# Side-chain swaps in a nanobody against a pilus assembly protein

A phenylalanine stands out from one helix of the target, the only aromatic residue in a site of aliphatic, polar and charged side chains. The target is a pilus assembly transmembrane protein from the Rhizobium/Agrobacterium group, possibly just one domain of it.

Target sequence: MTPSFSAKMPRPNAPETIDLEFAVENALAIAEDIDGPDVFVTADGPKIVLSGWLATEEEIDRAGKIAATICGIARVDNQIVRG

Starting nanobody: QVQLQESGGGLVQPGGSLRLSCAASGSIDDSDVVGWYRQAPGKQREPVAISLDPDETLYAEPVKGRFTISRDNAQNKVYLQMNSLKPEDTAVYYCWLFDRETNVLSWGQGTQVTVSS

Predicted starting complex, target first:
Amino acid sequence: MTPSFSAKMPRPNAPETIDLEFAVENALAIAEDIDGPDVFVTADGPKIVLSGWLATEEEIDRAGKIAATICGIARVDNQIVRG
Amino acid sequence: QVQLQESGGGLVQPGGSLRLSCAASGSIDDSDVVGWYRQAPGKQREPVAISLDPDETLYAEPVKGRFTISRDNAQNKVYLQMNSLKPEDTAVYYCWLFDRETNVLSWGQGTQVTVSS
């Protein structure tokens, strides 16, 4: 029985799909062509839902492409709106 | 299931260089996502560099041009070359690997990097 505190990844908000959220969140956080702290990544079963807002369609498309590269295009639900 | 072990950290002067190494107990595949994050005392964890595949890498703004992530799948290793180090780079550095086949994230215990004069 191994404790899963302190040495583990960031605080999870979701169950066993947390690993996909982590990977996508980290990639979006450092992507240079996305300028918006108002993007949220949520695991919904086997899917990754992107939500929030970005200023341009280019940024929205880029966020979707990064997520699709990580978890596969069929698993990405890109709900980001232009704002 | 893959176990990761970082090495190469240490004390270095500002402007110096270090190469961090991350040894994996299993195979690293081109389809795996690999990366590094860091955490300084009292601060939130932050991403440093991510290799989405062999042809696409992302770098956090504070490290662009100074750090380079790479992988050696034949030796089951991931590297972080760190140049032009600054005191604000002081942190524990963790490598991580996301196995897209199993959807399992693995990470190591970290290696301390201290940049101080």

Every structure and binding outcome here was computed, and nothing was measured. Numbering is sequential along each chain rather than by an antibody scheme. Each mutant was made from, and compared with, the best design so far, called the parent sequence.

## Leu52Phe

With Leu52Phe, the binder was predicted to bind about as tightly as the parent sequence. This CDR2 leucine lay against the target's Thr69 and Ile70. The ring kept both and reached Ala27 and Ile66, but the pose shifted and the wider coverage brought no clear gain. Leucine stayed.

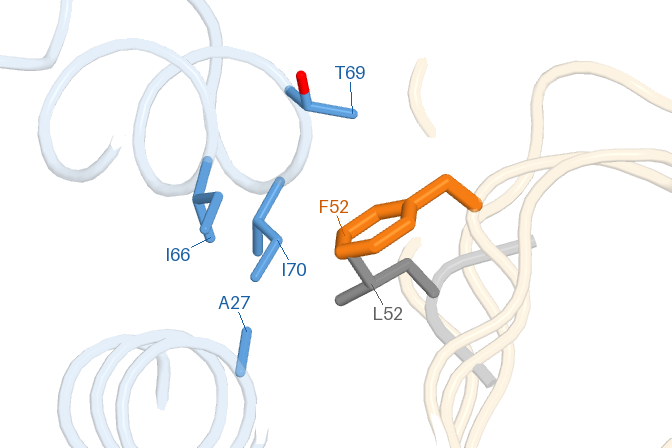
Leu52Phe beside target Ala27, Ile66, Thr69 and Ile70, with the old side chain gray, the new one orange and target residues blue. The close-ups each come from a single predicted structure, whose polar contacts are dashed; the text counts only contacts that most of the models share.

## Leu58Tyr and Arg100Ile

This pair came out behind the parent sequence in predicted affinity and was dropped. Leu58 in CDR2 had rested on the target's Ala27 and Ile30, while Arg100 in CDR3 touched Ile70 and hydrogen-bonded to the Thr69 backbone. The mutant gave no reliable pose, and neither swap could be singled out.

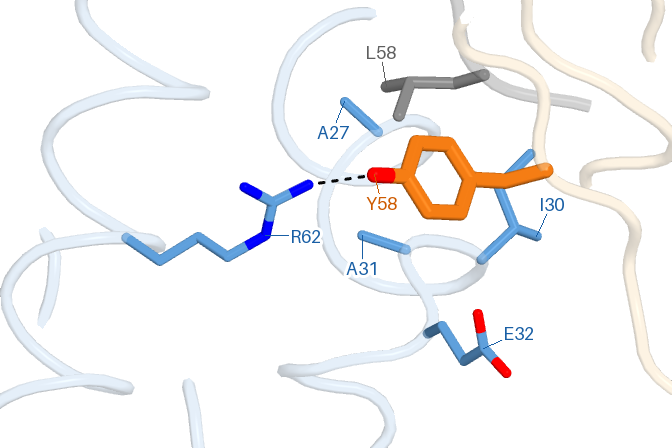
Leu58Tyr near target Ala27, Ile30 and Ala31.

## Leu105Asp

Leu105Asp worsened modelled binding and was discarded. The CDR3 leucine had packed against the target's Asp19 and Phe22, with a backbone hydrogen bond to Asp19. The new pose was too uncertain to read, but a carboxylate would plausibly repel Asp19 and cover the ring poorly.

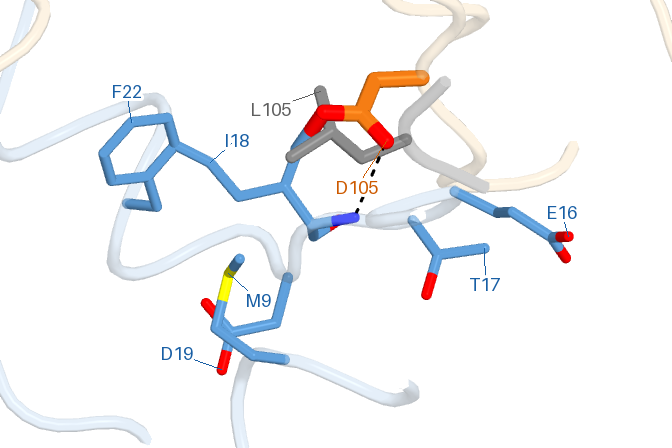
Leu105Asp near target Asp19 and Phe22.

## Phe98Leu and Val104Arg

After these CDR3 swaps, the binder was expected to bind much more tightly, and both were carried forward. Phe98 had contacted the target's Leu20 and Ile70, whereas Leu98 contacted Asp19 and Leu20. Val104 had only grazed Asp19, while Arg104 reached the backbone of target Pro12 with a hydrogen bond. A long, positive side chain may suit this acidic neighbourhood, though the credit belonged to the pair.

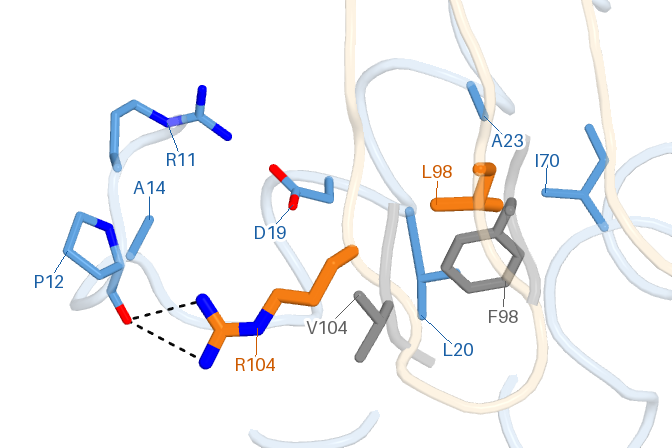
Phe98Leu and Val104Arg with target Pro12, Asp19, Leu20 and Ile70.

## Val33Thr

The computed affinity of Val33Thr came out ahead, making it the new parent sequence. In CDR1, valine had packed against the target's Ile70, which threonine hardly reached. Elsewhere, binder Tyr37 gained contact with target Phe22, and binder Lys64 stopped packing against Glu32. A small resettling may have helped, but the local contacts did not explain the gain.

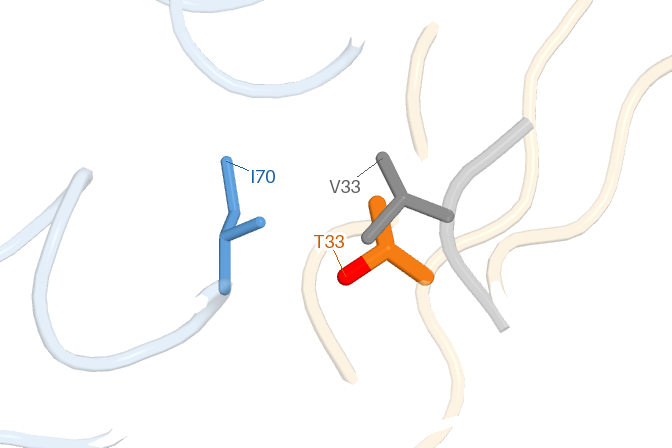
Val33Thr beside target Ile70.

## Leu52Lys and Tyr59Ile

Together these CDR2 swaps made predicted binding much worse, and neither was kept. Leu52 now sat on the target's Ile66 and Ile70, and lysine traded them for Thr69. Position 59 only brushed target Ile30 with either residue. Putting a charge on a hydrophobic patch seemed the likelier cause, although it was not tested alone.

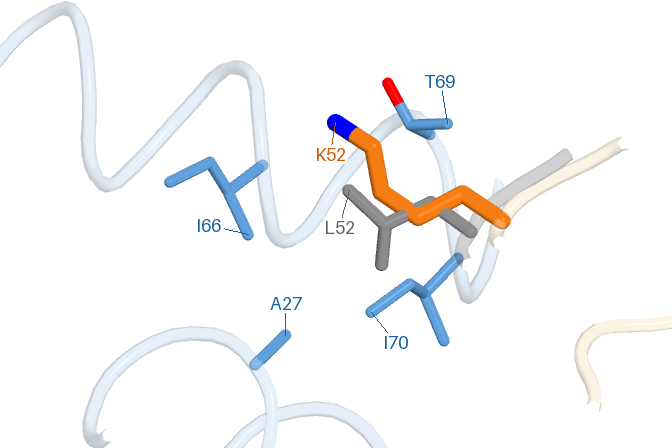
Leu52Lys near target Ile66, Thr69 and Ile70.

## Leu58Pro

With Leu58Pro, the binder was predicted to bind less tightly, so leucine stayed. It covered the target's Ala27, Ile30 and Ala31, while proline retained only Ile30. The shorter reach probably left that surface underfilled, and proline may also have strained the backbone.

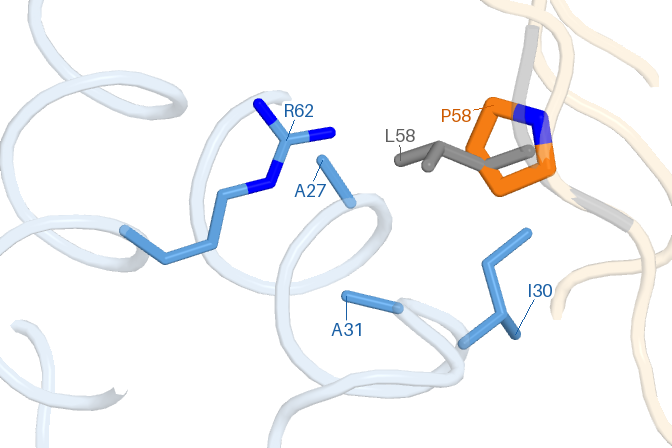
Leu58Pro with target Ala27, Ile30 and Ala31.

## Thr102Glu and Arg104Glu

This CDR3 pair fell far behind in modelled affinity and was dropped. In the current parent sequence, Arg104 formed a salt bridge with the target's Asp19, lay against Glu16 and hydrogen-bonded to the Ala14 backbone. Glu104 merely skimmed Asp19, and position 102 stayed on the fringe of Glu16. Binder Arg100 also lost its hydrogen bond to the Cys71 backbone. Two new acids facing an acidic patch probably caused repulsion.

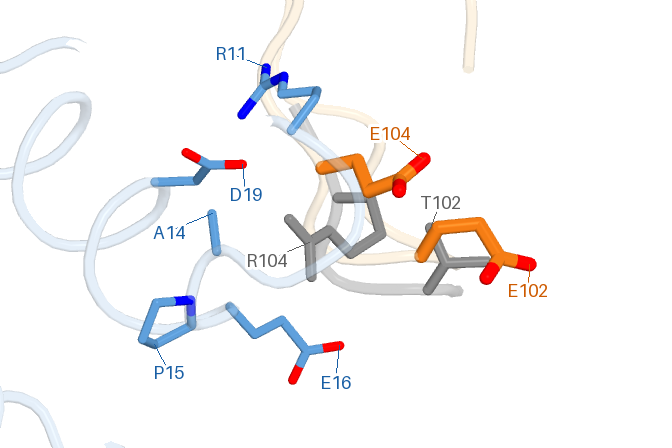
Thr102Glu and Arg104Glu near target Ala14, Glu16 and Asp19.

## Leu105His

Leu105His improved predicted binding greatly and was carried forward. Histidine gave up leucine's contact with target Pro10 but kept Asp19, Phe22 and the backbone hydrogen bond. Around it, binder Tyr37 picked up Asn26, Lys64 regained Glu32 and Arg104 reached Pro15, while Leu98 left Asp19. A flat, polar ring may suit a spot between an aromatic ring and a carboxylate.

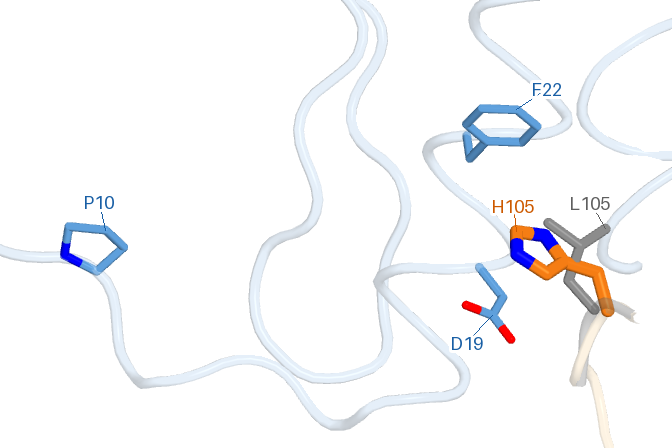
Leu105His with target Pro10, Asp19 and Phe22.

## His105Ile

Following His105Ile, the binder was expected to bind more weakly, so histidine remained. Isoleucine made the same contacts with the target's Asp19 and Phe22, but binder Tyr37 lost Phe22 and Asn26. Hydrophobicity alone was apparently not enough, and the branched shape may have disturbed neighbouring packing.

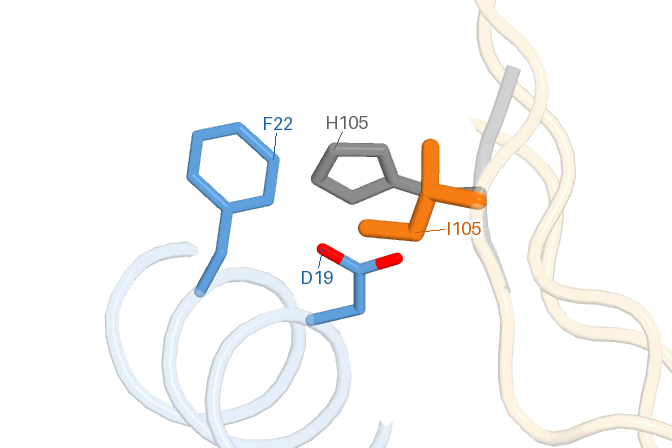
His105Ile beside target Asp19 and Phe22.

## Leu58Tyr

On its own, Leu58Tyr came out far behind in computed affinity and was discarded. Tyrosine kept the target's Ile30 and Ala31 but exchanged Ala27 for Arg62 and Ile66. Binder Leu52 gained Thr69, and Lys64 lost its packing against Glu32. Like proline, tyrosine missed Ala27, suggesting that leucine's fit mattered more than extra reach.

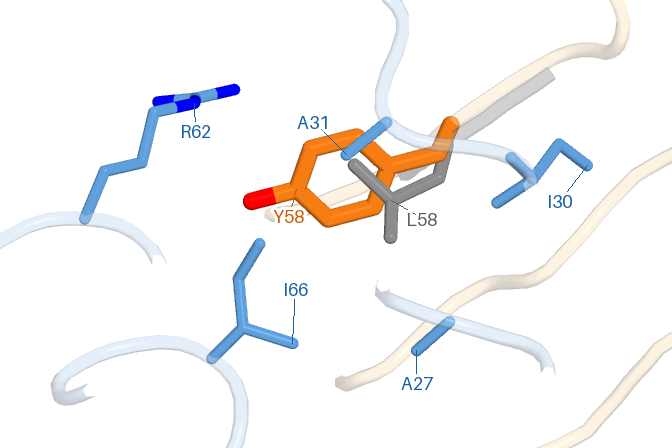
Leu58Tyr among target Ala27, Ile30, Ala31, Arg62 and Ile66.

## Arg100Val

Predicted binding held with Arg100Val, and the parent sequence stood. Arginine had touched the target's Cys71 and hydrogen-bonded to the backbones of Ile70 and Cys71, while valine made no lasting contact. Those bonds may have been worth little more than the bonds to water they replaced.

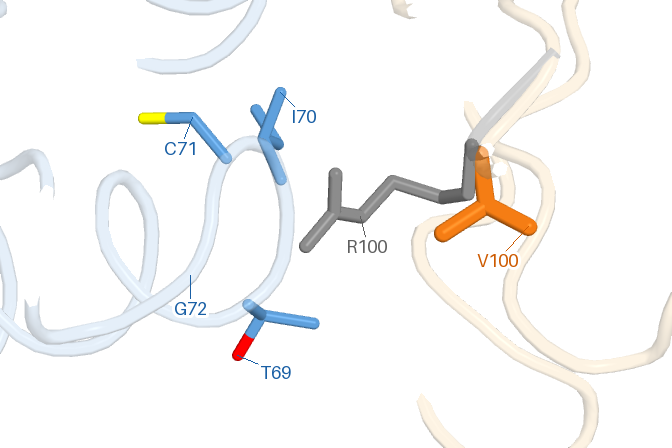
Arg100Val near target Ile70 and Cys71.

## Ile50Trp

With Ile50Trp, the binder was predicted to bind far less tightly, and isoleucine was retained. From CDR2 it covered the target's Asn26, Ala27 and Ile30. Tryptophan gave up Ile30 for Ala23, and a new hydrogen bond from binder Tyr37 to Asn26 did not compensate. The indole was probably too bulky this close to the helix.

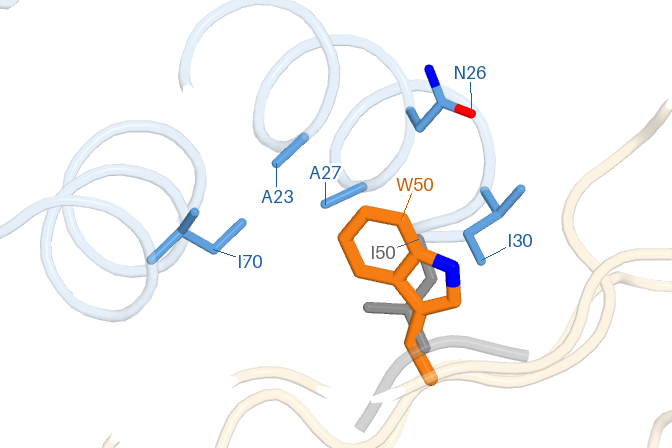
Ile50Trp against target Ala23, Asn26, Ala27 and Ile30.

## Arg100Gln

Arg100Gln came out about even in modelled affinity and was not adopted. Glutamine could donate hydrogen bonds, yet kept none of arginine's contacts with the target's Ile70 and Cys71. As with valine, losing them seemed to cost little.

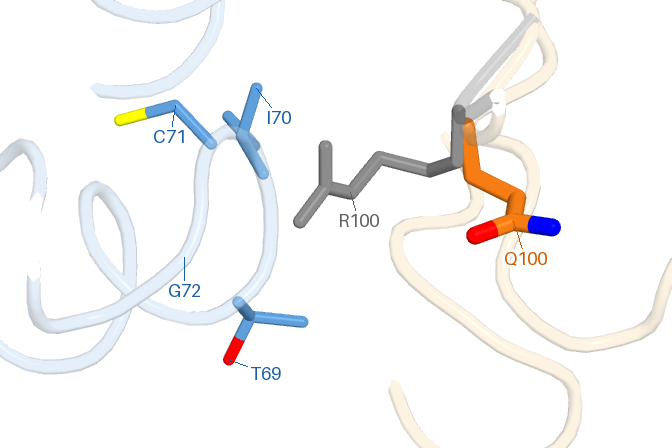
Arg100Gln near target Ile70 and Cys71.

## Trp96Lys

Trp96Lys worsened predicted binding sharply and was dropped. At the base of CDR3, tryptophan lay against the target's Phe22 and Ala23. Lysine scarcely reached Ala23, and binder Arg100 stopped packing against Cys71. A thin, charged chain was presumably a poor substitute for a broad ring over nonpolar surface.

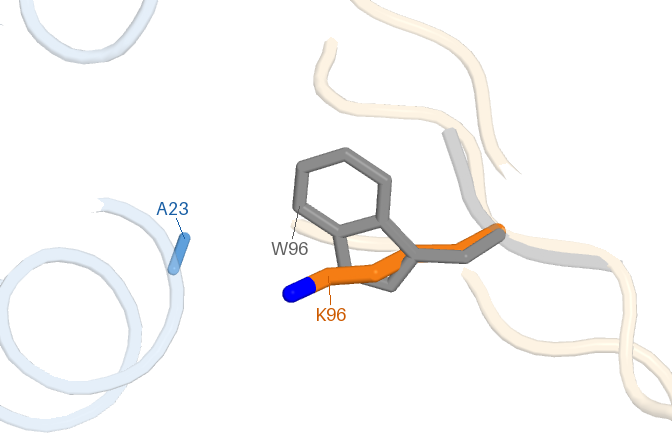
Trp96Lys near target Ala23, with the old binder laid onto the new pose.

## Thr102Arg

After Thr102Arg, the binder was expected to bind about as tightly as before, so threonine stayed. It had only grazed the target's Glu16, and arginine found no stable partner despite the nearby acids. Binder Asp53 gained Thr69, while Arg104 lost its packing against Pro15, Glu16 and Asp19, with little net effect.

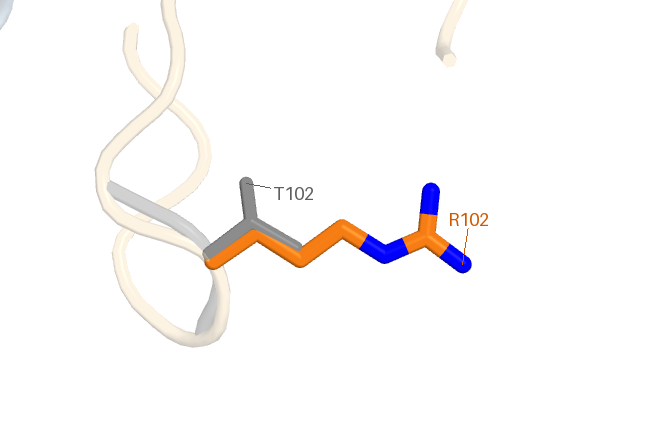
Thr102Arg with the old binder laid onto the new pose and no target residue close enough to draw.

## Glu56His and Leu58Tyr

This CDR2 pair fell far behind in predicted affinity and was discarded. Glu56 had formed a salt bridge with the target's Arg62, and Leu58 had covered Ala27, Ile30 and Ala31. No trustworthy pose emerged. Since Leu58Tyr alone had been very costly, the salt bridge's value remained unknown.

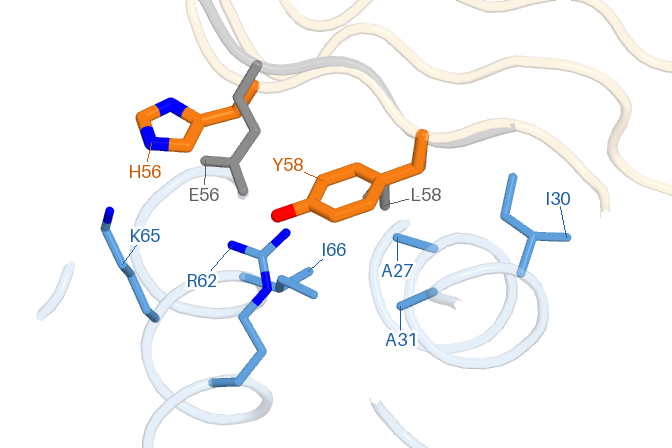
Glu56His and Leu58Tyr laid onto the earlier design's pose, near target Ala27, Ile30, Ala31 and Arg62.

## The resulting design

The best design carried Val33Thr, Phe98Leu, Val104Arg and Leu105His. It was predicted to bind far better than the starting nanobody, with a confidently modelled interface.

Final sequence: QVQLQESGGGLVQPGGSLRLSCAASGSIDDSDTVGWYRQAPGKQREPVAISLDPDETLYAEPVKGRFTISRDNAQNKVYLQMNSLKPEDTAVYYCWLLDRETNRHSWGQGTQVTVSS

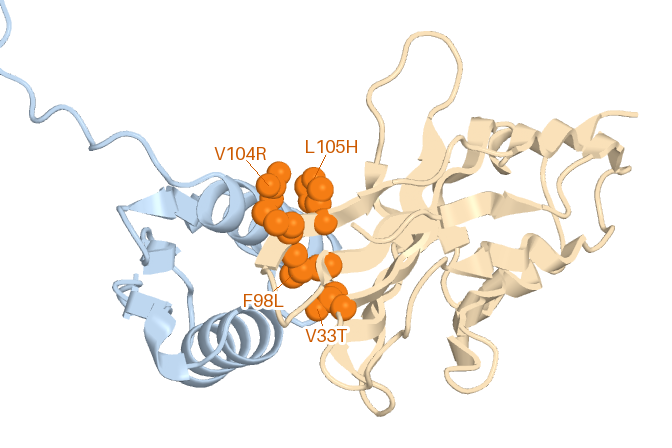
The final complex, with the target pale blue, the binder pale orange and side chains that differ from the start as orange spheres.

## What this target wants from a binder

The predictions favored rings around the target's Phe22: binder Trp96 and His105, alongside the untested framework residues Tyr37 and Trp107. Along target Ala27, Ile30 and Ala31, they favored medium aliphatic side chains, Ile50 and Leu58. Position 52 appeared to need a hydrophobe over Ile66 and Ile70, with leucine and phenylalanine about equal. Threonine beat valine at 33 for unclear reasons.

Near the target's Glu16 and Asp19, the models favored Arg104 together with Leu98, which covered Leu20. Salt bridges from binder Glu56 to Arg62 and Lys64 to Glu32 completed the interface, though neither was tested alone. Position 100 tolerated valine and glutamine, and 102 tolerated arginine.

The predictions argued against acids facing Glu16 and Asp19, lysine on the hydrophobic patches, large aromatics at 50 or 58, proline at 58 and isoleucine at 105.